# Substitutions in a minibinder against a DinB-like protein

The target is a DinB-like domain-containing protein from Desulfovibrionaceae.

Target sequence: MFNIDQARSIVADMQALLDATTPAAATVRVSPDAWTLGEIVGHLIDSASNNHQRFARLRLGHLEGFPGYDAEVWVQAQHYAACDFHTLAALWTHYNALLLHLAATTPPEVLDNRWMRPAAAGGPMTLDALITDYYAHLRLHLEQYAGRLAEVKTSLYK

Starting binder sequence: VNIDEVDESAPDGNLALKRALIERVAAIWRERGADPSGPRLSLEDAKELPTKAFIRIARIYARIGENAPGLEERRRQLRDR

In silico complex, binder last:
């Protein structure tokens, strides 16, 4: 069963990193292959929006035909590098407050409902596993974000 | 300073506490043989951030340093999620 206290702590960790980020720092690209801080937040919004749909639909039954997405293609197509960082941070903050509410109020009897992913994407996944996976993915990206934030600050003070 | 036992209610102007946290994170990285150019909190961060945020970020960087041997594997995991 997913751990709601760990989920809350992961969200609070990311919030602290957002609060430590200036708009100037958010636009810095440290290398051609690297996301800016704004682009990382944009990806986390894409993850939130996809998982909002999955969380909501899986509460009502099995989920068929819901597609995955390509993170790098989505970040590029949505031009997050040029988006106002305050807008990105505020949306991420409020969306994840909603997702924590959904996770916390999930009836235990629906946790075994399955998102029927194709075998190439790893096969069926329960709502319980999906909630755990959403926050694990957020943990990985907030650590990426923390490292990038320190890297950007070093670059700005050369 | 014990990073897990830090008083989160300390005043925002307590630079001595924040300096001790900076030194503790650096020590964890050094003890684990982690990249010495890795993430750091600065005295500028200490002046700009509230105590609760500073402690939380210090703990994030400490966790990254403690897990440094697995960093390449974690980068591979970021691709699809």
């Amino acid at each position: 069963m997913f751990n709601i206290d760990q989920a809350r702590s992961i969200v609070a960790d990311m919030q602290a990193l957002l609060d430590a980020t200036t708009p100037a720092a958010a636009t810095v690209r440290v290398s051609p292959d690297a996301w800016t801080l704004g682009e990382i937040v944009g990806h986390l919004i894409d993850s939130a929006s996809n998982n909002h749909q999955r969380f909501a639909r899986l509460r009502l039954g099995h989920l068929e035909g819901f597609p995955g997405y390509d993170a790098e293609v989505w970040v590029q197509a949505q031009h997050y590098a040029a988006c106002d960082f305050h807008t990105l941070a505020a949306l991420w903050t409020h969306y994840n407050a909603l997702l924590l509410h959904l996770a916390a109020t999930t009836p235990p009897e629906v946790l075994d409902n399955r998102w029927m992913r194709p075998a190439a994407a790893g096969g069926p996944m329960t709502l319980d596993a999906l909630i755990t996976d959403y926050y694990a993915h957020l943990r990985l990206h907030l650590e990426q974000y923390a490292g990038r934030l320190a890297e950007v600050k070093t670059s700005l003070y050369k | 300073v014990n990073i897990d036992e830090v008083d989160e209610s300390a005043p925002d102007g307590n630079l001595a506490l924040k300096r001790a946290l900076i030194e503790r994170v650096a020590a964890i990285w050094r003890e684990r043989g982690a990249d010495p150019s890795g993430p750091r909190l600065s005295l500028e961060d200490a002046k700009e951030l509230p105590t609760k945020a500073f402690i939380r970020i210090a703990r994030i960087y400490a966790r990254i340093g403690e897990n440094a041997p697995g960093l390449e594997e974690r980068r591979r995991q970021l691709r699809d999620r």

Every structure and every verdict on binding here comes from prediction, not measurement.

1. R56V, in the binder's third helix, makes the modelled interaction much weaker than in the starting design, which remains the reference. Arginine forms a salt bridge with target D13, hydrogen-bonds to the backbone of S9 and lies against A12 and A16. Valine touches D13 and A16 but can make neither polar bond, which probably explains the loss.

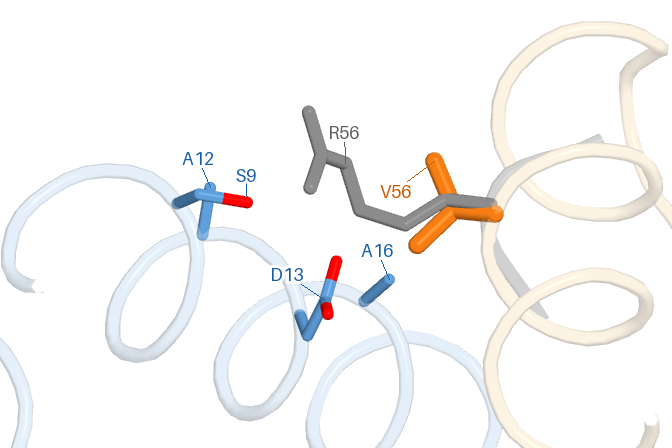
R56V beside target S9, A12, D13 and A16, with the old side chain gray, the new one orange and target residues blue. The close-ups each come from a single predicted structure, whose polar contacts are dashed; the text counts only contacts that most of the models share.

2. I64H, also in helix 3, is strongly disfavored by the calculation. Isoleucine rests against target E143, whereas histidine meets G147. Binder Y61 loses its hydrogen bond to the target's A146 backbone and binder R56 leaves A16, suggesting that the polar ring unsettles the helix's fit.

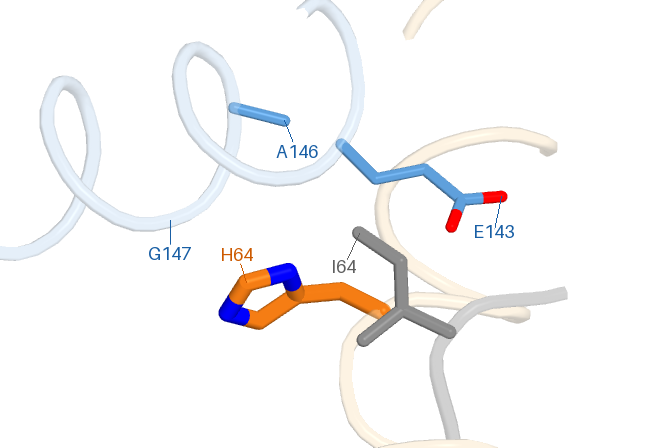
I64H with target E143, A146 and G147.

3. R81H, at the binder's C-terminus, leaves predicted binding about the same and is not kept. Histidine retains contact with target H137 but gives up the salt bridge to D133, so that ion pair seems to contribute little.

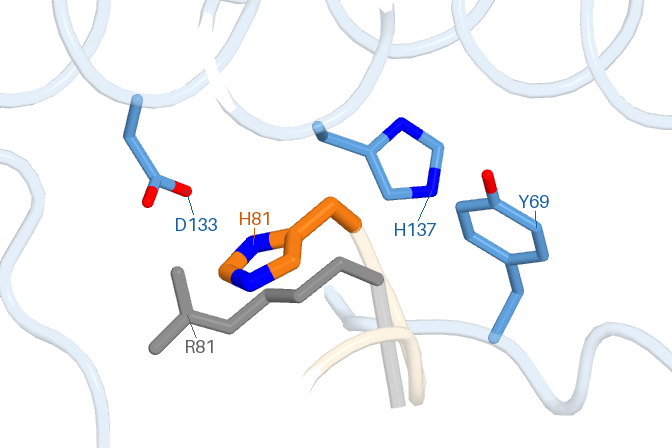
R81H near target Y69, D133 and H137.

4. E44N/R63L is predicted to impair binding. Binder position 44, in helix 2, has no stable target contact with either residue. In helix 3, leucine removes a positive charge near target R139 but only grazes R139 and E143, while binder A53 gains contact with target A16. Relieving repulsion might be expected to help, so the contacts do not explain the result.

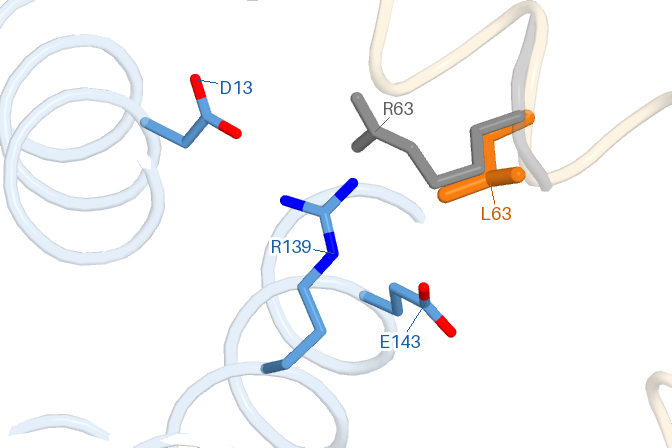
R63L with target D13, R139 and E143.

5. With E44D/I64V the modelled interaction gets weaker. Binder position 44 again makes no lasting contact, and valine meets target E143 as isoleucine does. The smaller side chain may fill that space less well, but its effect cannot be separated from that of E44D.

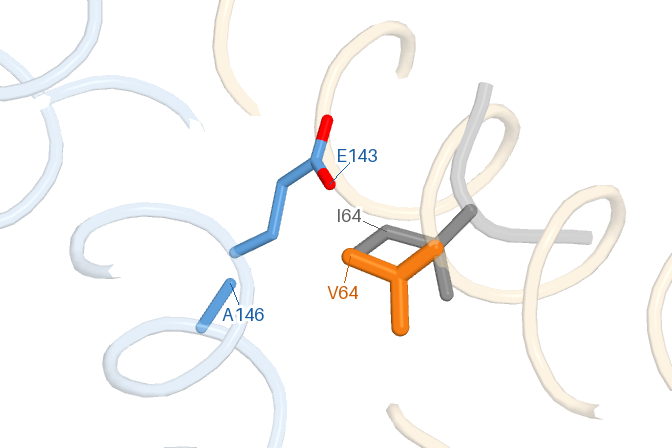
I64V beside target E143 and A146.

6. S37E/I64M is computed to be favorable, and this variant becomes the reference. Binder position 37, in helix 2, has no persistent contact before or after, and methionine keeps the contact with target E143. Its flexible chain may fit better, though the contacts reveal no clear cause and neither substitution is tested alone.

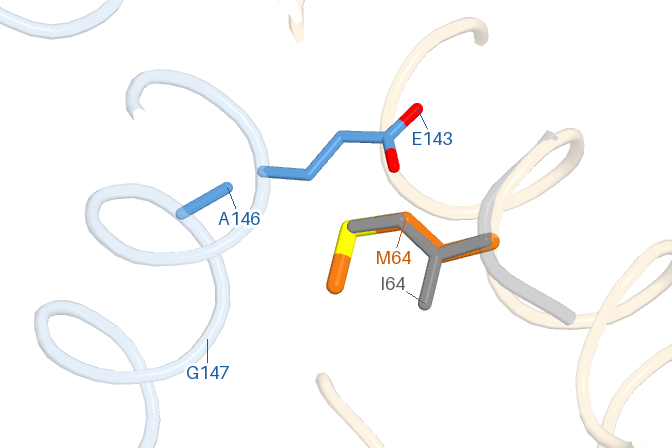
I64M with target E143, A146 and G147.

7. R56G/I57V, both in helix 3, is predicted to impair binding severely. Glycine loses the bonds to target S9 and D13 and merely brushes A16; valine keeps target L17 but loses A16. The binder shifts, bringing its E44, D45 and E48 against target Y157. Given variant 1, losing the arginine is a likely contributor.

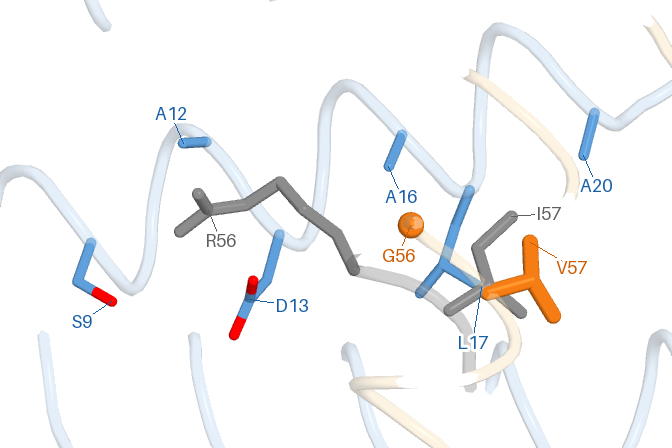
R56G/I57V with target S9, A12, D13, A16, L17 and A20.

8. The calculation disfavors R40M/D45F, in helix 2. Position 40 stays at the fringe of the interface, while phenylalanine trades the salt bridge to target K153 for packing against A20, L149, K153 and Y157. Binder E44 and E48 also gain contacts, but binder I57 and I60 lose target L17 and L142, respectively. The added bulk may come at the expense of helix 3's fit.

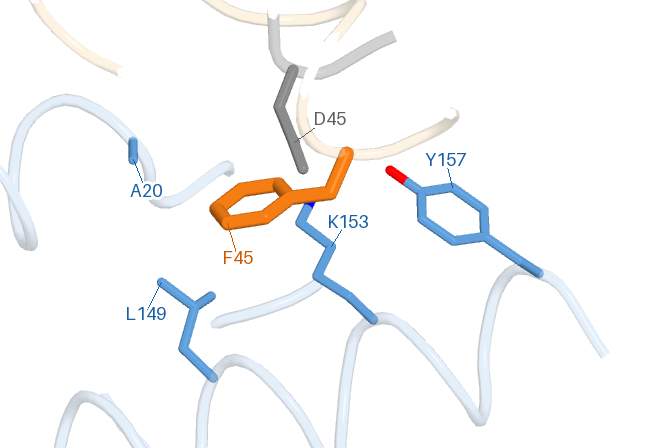
D45F among target A20, L149, K153 and Y157.

9. Y61F, in helix 3, weakens the modelled interaction. The ring still lies against target A146, but without the hydroxyl it cannot hydrogen-bond to that residue's backbone. A salt bridge present in the reference, from binder R63 to target D13, also disappears. The hydroxyl appears to supply an anchor that the ring alone cannot.

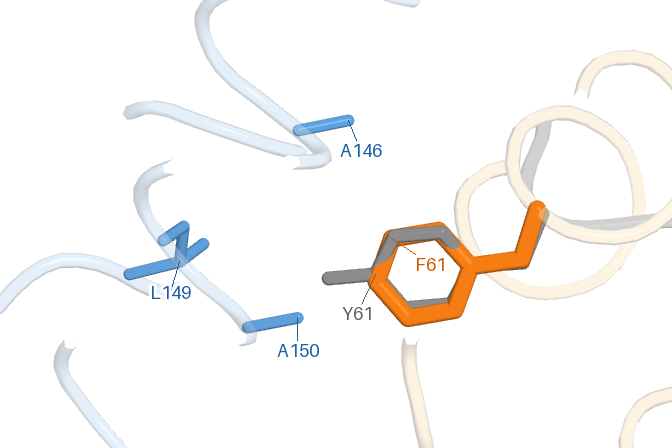
Y61F beside target A146, L149 and A150.

10. R40V/L41E, in helix 2, is predicted to improve binding, and both substitutions are carried forward. Valine gives up a glancing contact with target A150, while glutamate reaches target Y157, where leucine had no steady partner. Binder E37 gains a salt bridge to target K158, and binder D45 settles against K153 and hydrogen-bonds to Y157. Closer engagement of helix 2 plausibly outweighs the loss of the bridge from binder R63 to target D13.

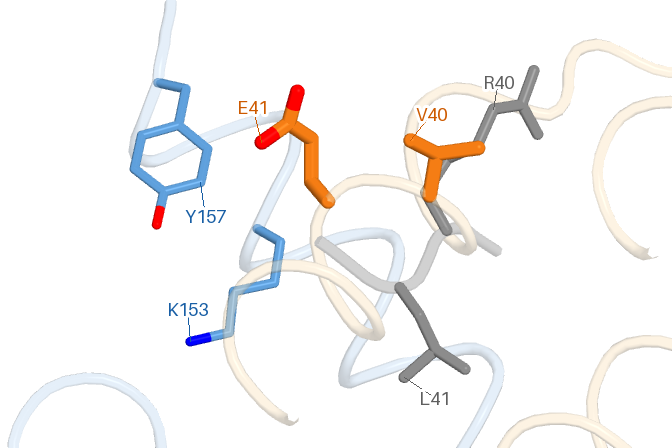
R40V/L41E near target K153 and Y157, with the old binder laid onto the new pose.

11. L49K/I57L is computed to be highly unfavorable. In the reference, binder loop residue L49 contacts target D19 and A20, and I57 covers target A16 and L17. The variant cannot be placed reliably, so its contacts are unknown. The new charge, the altered branching or both may disrupt this largely nonpolar patch.

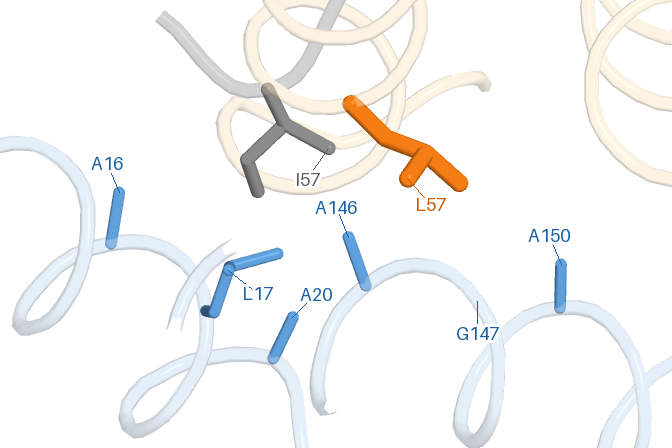
I57L with target A16, L17, A20, A146, G147 and A150.

12. D45Q is essentially neutral in the calculation, so the reference keeps aspartate. Glutamine replaces the salt bridge to target K153 with a hydrogen bond and still bonds to Y157, while binder E37 picks up target T154. Polar bonding may matter more here than a formal charge.

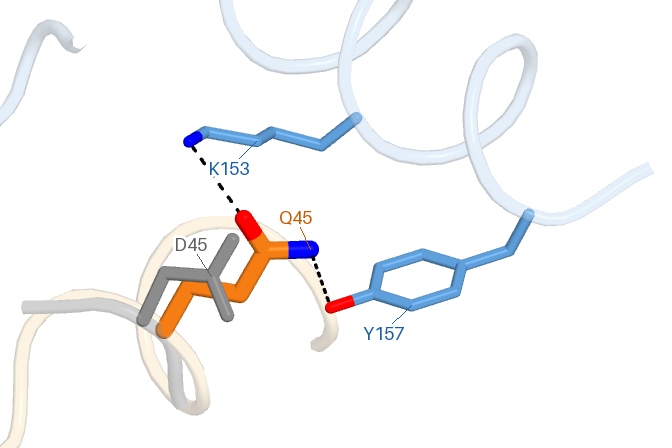
D45Q beside target K153 and Y157.

13. With S42V, in helix 2, the modelled interaction gets stronger, and the variant becomes the reference. Serine scarcely reaches target L149 and K153, whereas valine nestles against both and against A150. Binder E37 also gains contact with target T154. A small hydrophobic side chain likely suits this surface of leucine, alanine and lysine's aliphatic stem.

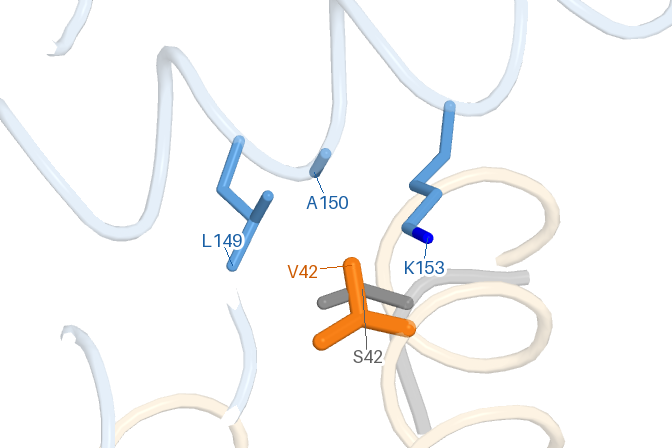
S42V with target L149, A150 and K153.

14. R56D/M64N is heavily disfavored by the calculation, which finds no dependable binding geometry. The substitutions remove the arginine bonded to target S9 and D13 and the methionine now resting on target A146. Aspartate would probably be repelled by D13, although asparagine may share the responsibility.

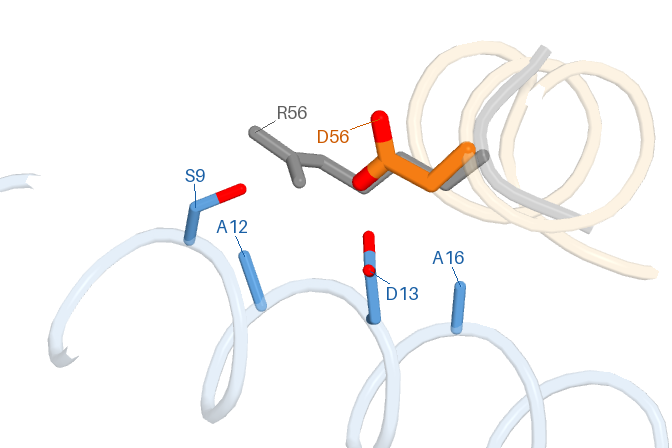
R56D near target S9, A12, D13 and A16, with the variant laid onto the earlier design's pose.

15. R56L/R81E sharply impairs predicted binding and also leaves the binder's placement uncertain. Binder R81 only skims target H137 and L140 in the reference, whereas leucine at 56 cannot reproduce arginine's bonds to target S9 and D13. Variant 1 makes R56L the likelier cause, but the charge reversal at 81 is not tested alone.

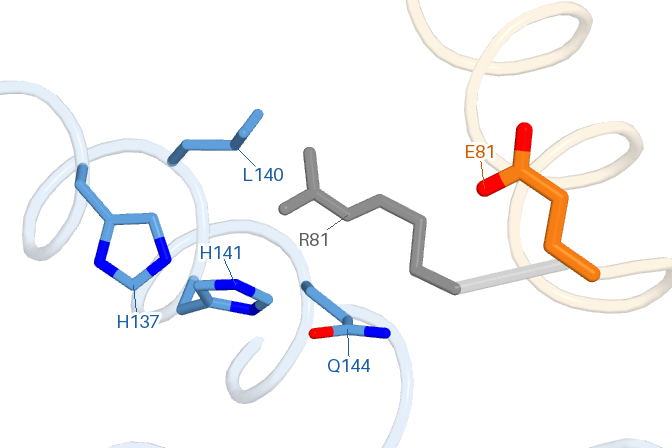
R81E near target H137, L140, H141 and Q144, with the variant laid onto the earlier design's pose.

16. V40I/E41A makes little difference to the modelled interaction and is not adopted. Binder position 40 still lacks a stable contact, and alanine touches target Y157 as glutamate does. This suggests that the gain in variant 10 does not depend on a negative charge at 41.

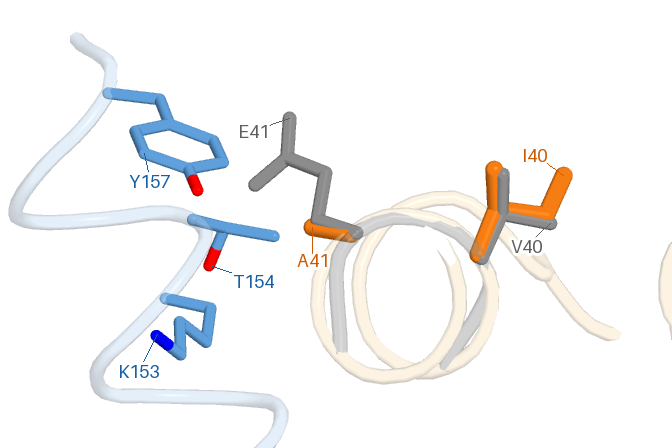
V40I/E41A with target K153, T154 and Y157.

17. G38I, in helix 2, is computed to be unfavorable. Glycine lightly touches target A150, K153 and T154, and isoleucine, despite its size, only grazes A150 and T154. Binder E41 replaces E37 against T154, binder P39 loses A150, and binder R56 loses a hydrogen bond to target S9 while keeping the one to its backbone. The bulk may nudge helix 2 out of position.

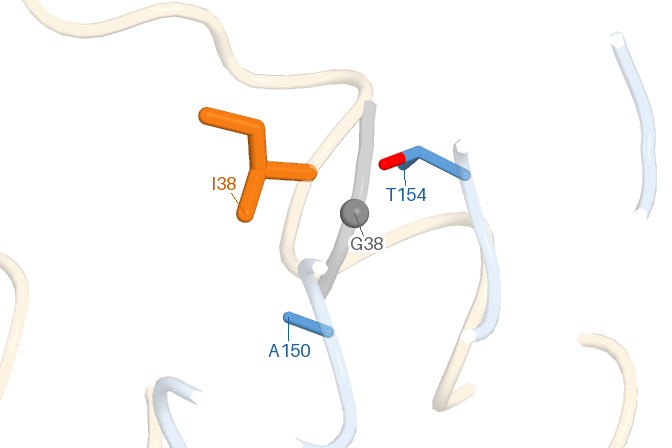
G38I beside target A150 and T154.

The best design overall is variant 13, which carries S37E/R40V/L41E/S42V/I64M. Its interface is modelled with confidence, and its predicted binding is much better than that of the starting design.

Final binder sequence: VNIDEVDESAPDGNLALKRALIERVAAIWRERGADPEGPVEVLEDAKELPTKAFIRIARIYARMGENAPGLEERRRQLRDR

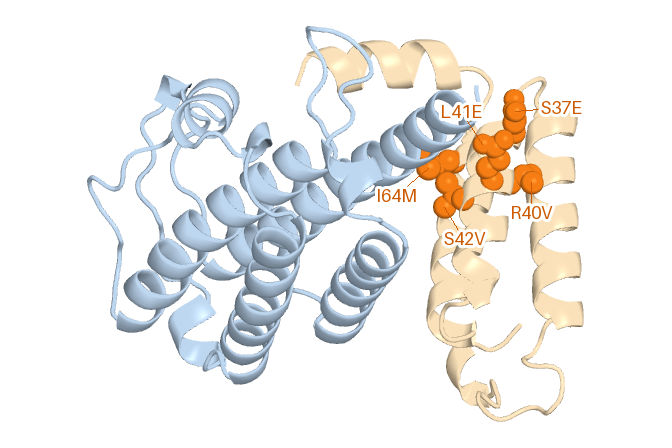
The final complex, with the target pale blue, the binder pale orange and side chains that differ from the start as orange spheres.

The predictions favor a binder that engages this target's helices through its own helices 2 and 3. On helix 3, they favor arginine at 56 to bond with target S9 and D13, and tyrosine at 61 to reach the backbone of target A146. Methionine serves at 64, though its benefit is seen only together with S37E. Hydrophobic binder residues L49, I57 and I60 cover target A16, L17, A20 and L142 and seem worth preserving, although none is varied alone.

On helix 2, the calculation favors valine at 42 against target L149, A150 and K153, a hydrogen-bonding aspartate or glutamine at 45 for K153 and Y157, and glycine over isoleucine at 38. Binder positions 40, 41 and 81 tolerate some change. The predictions argue against replacing R56, removing the Y61 hydroxyl or placing histidine at 64, and against the pairs L49K/I57L and R40M/D45F. Extra contacts on helix 2 appear useful when the packing of helix 3 is preserved.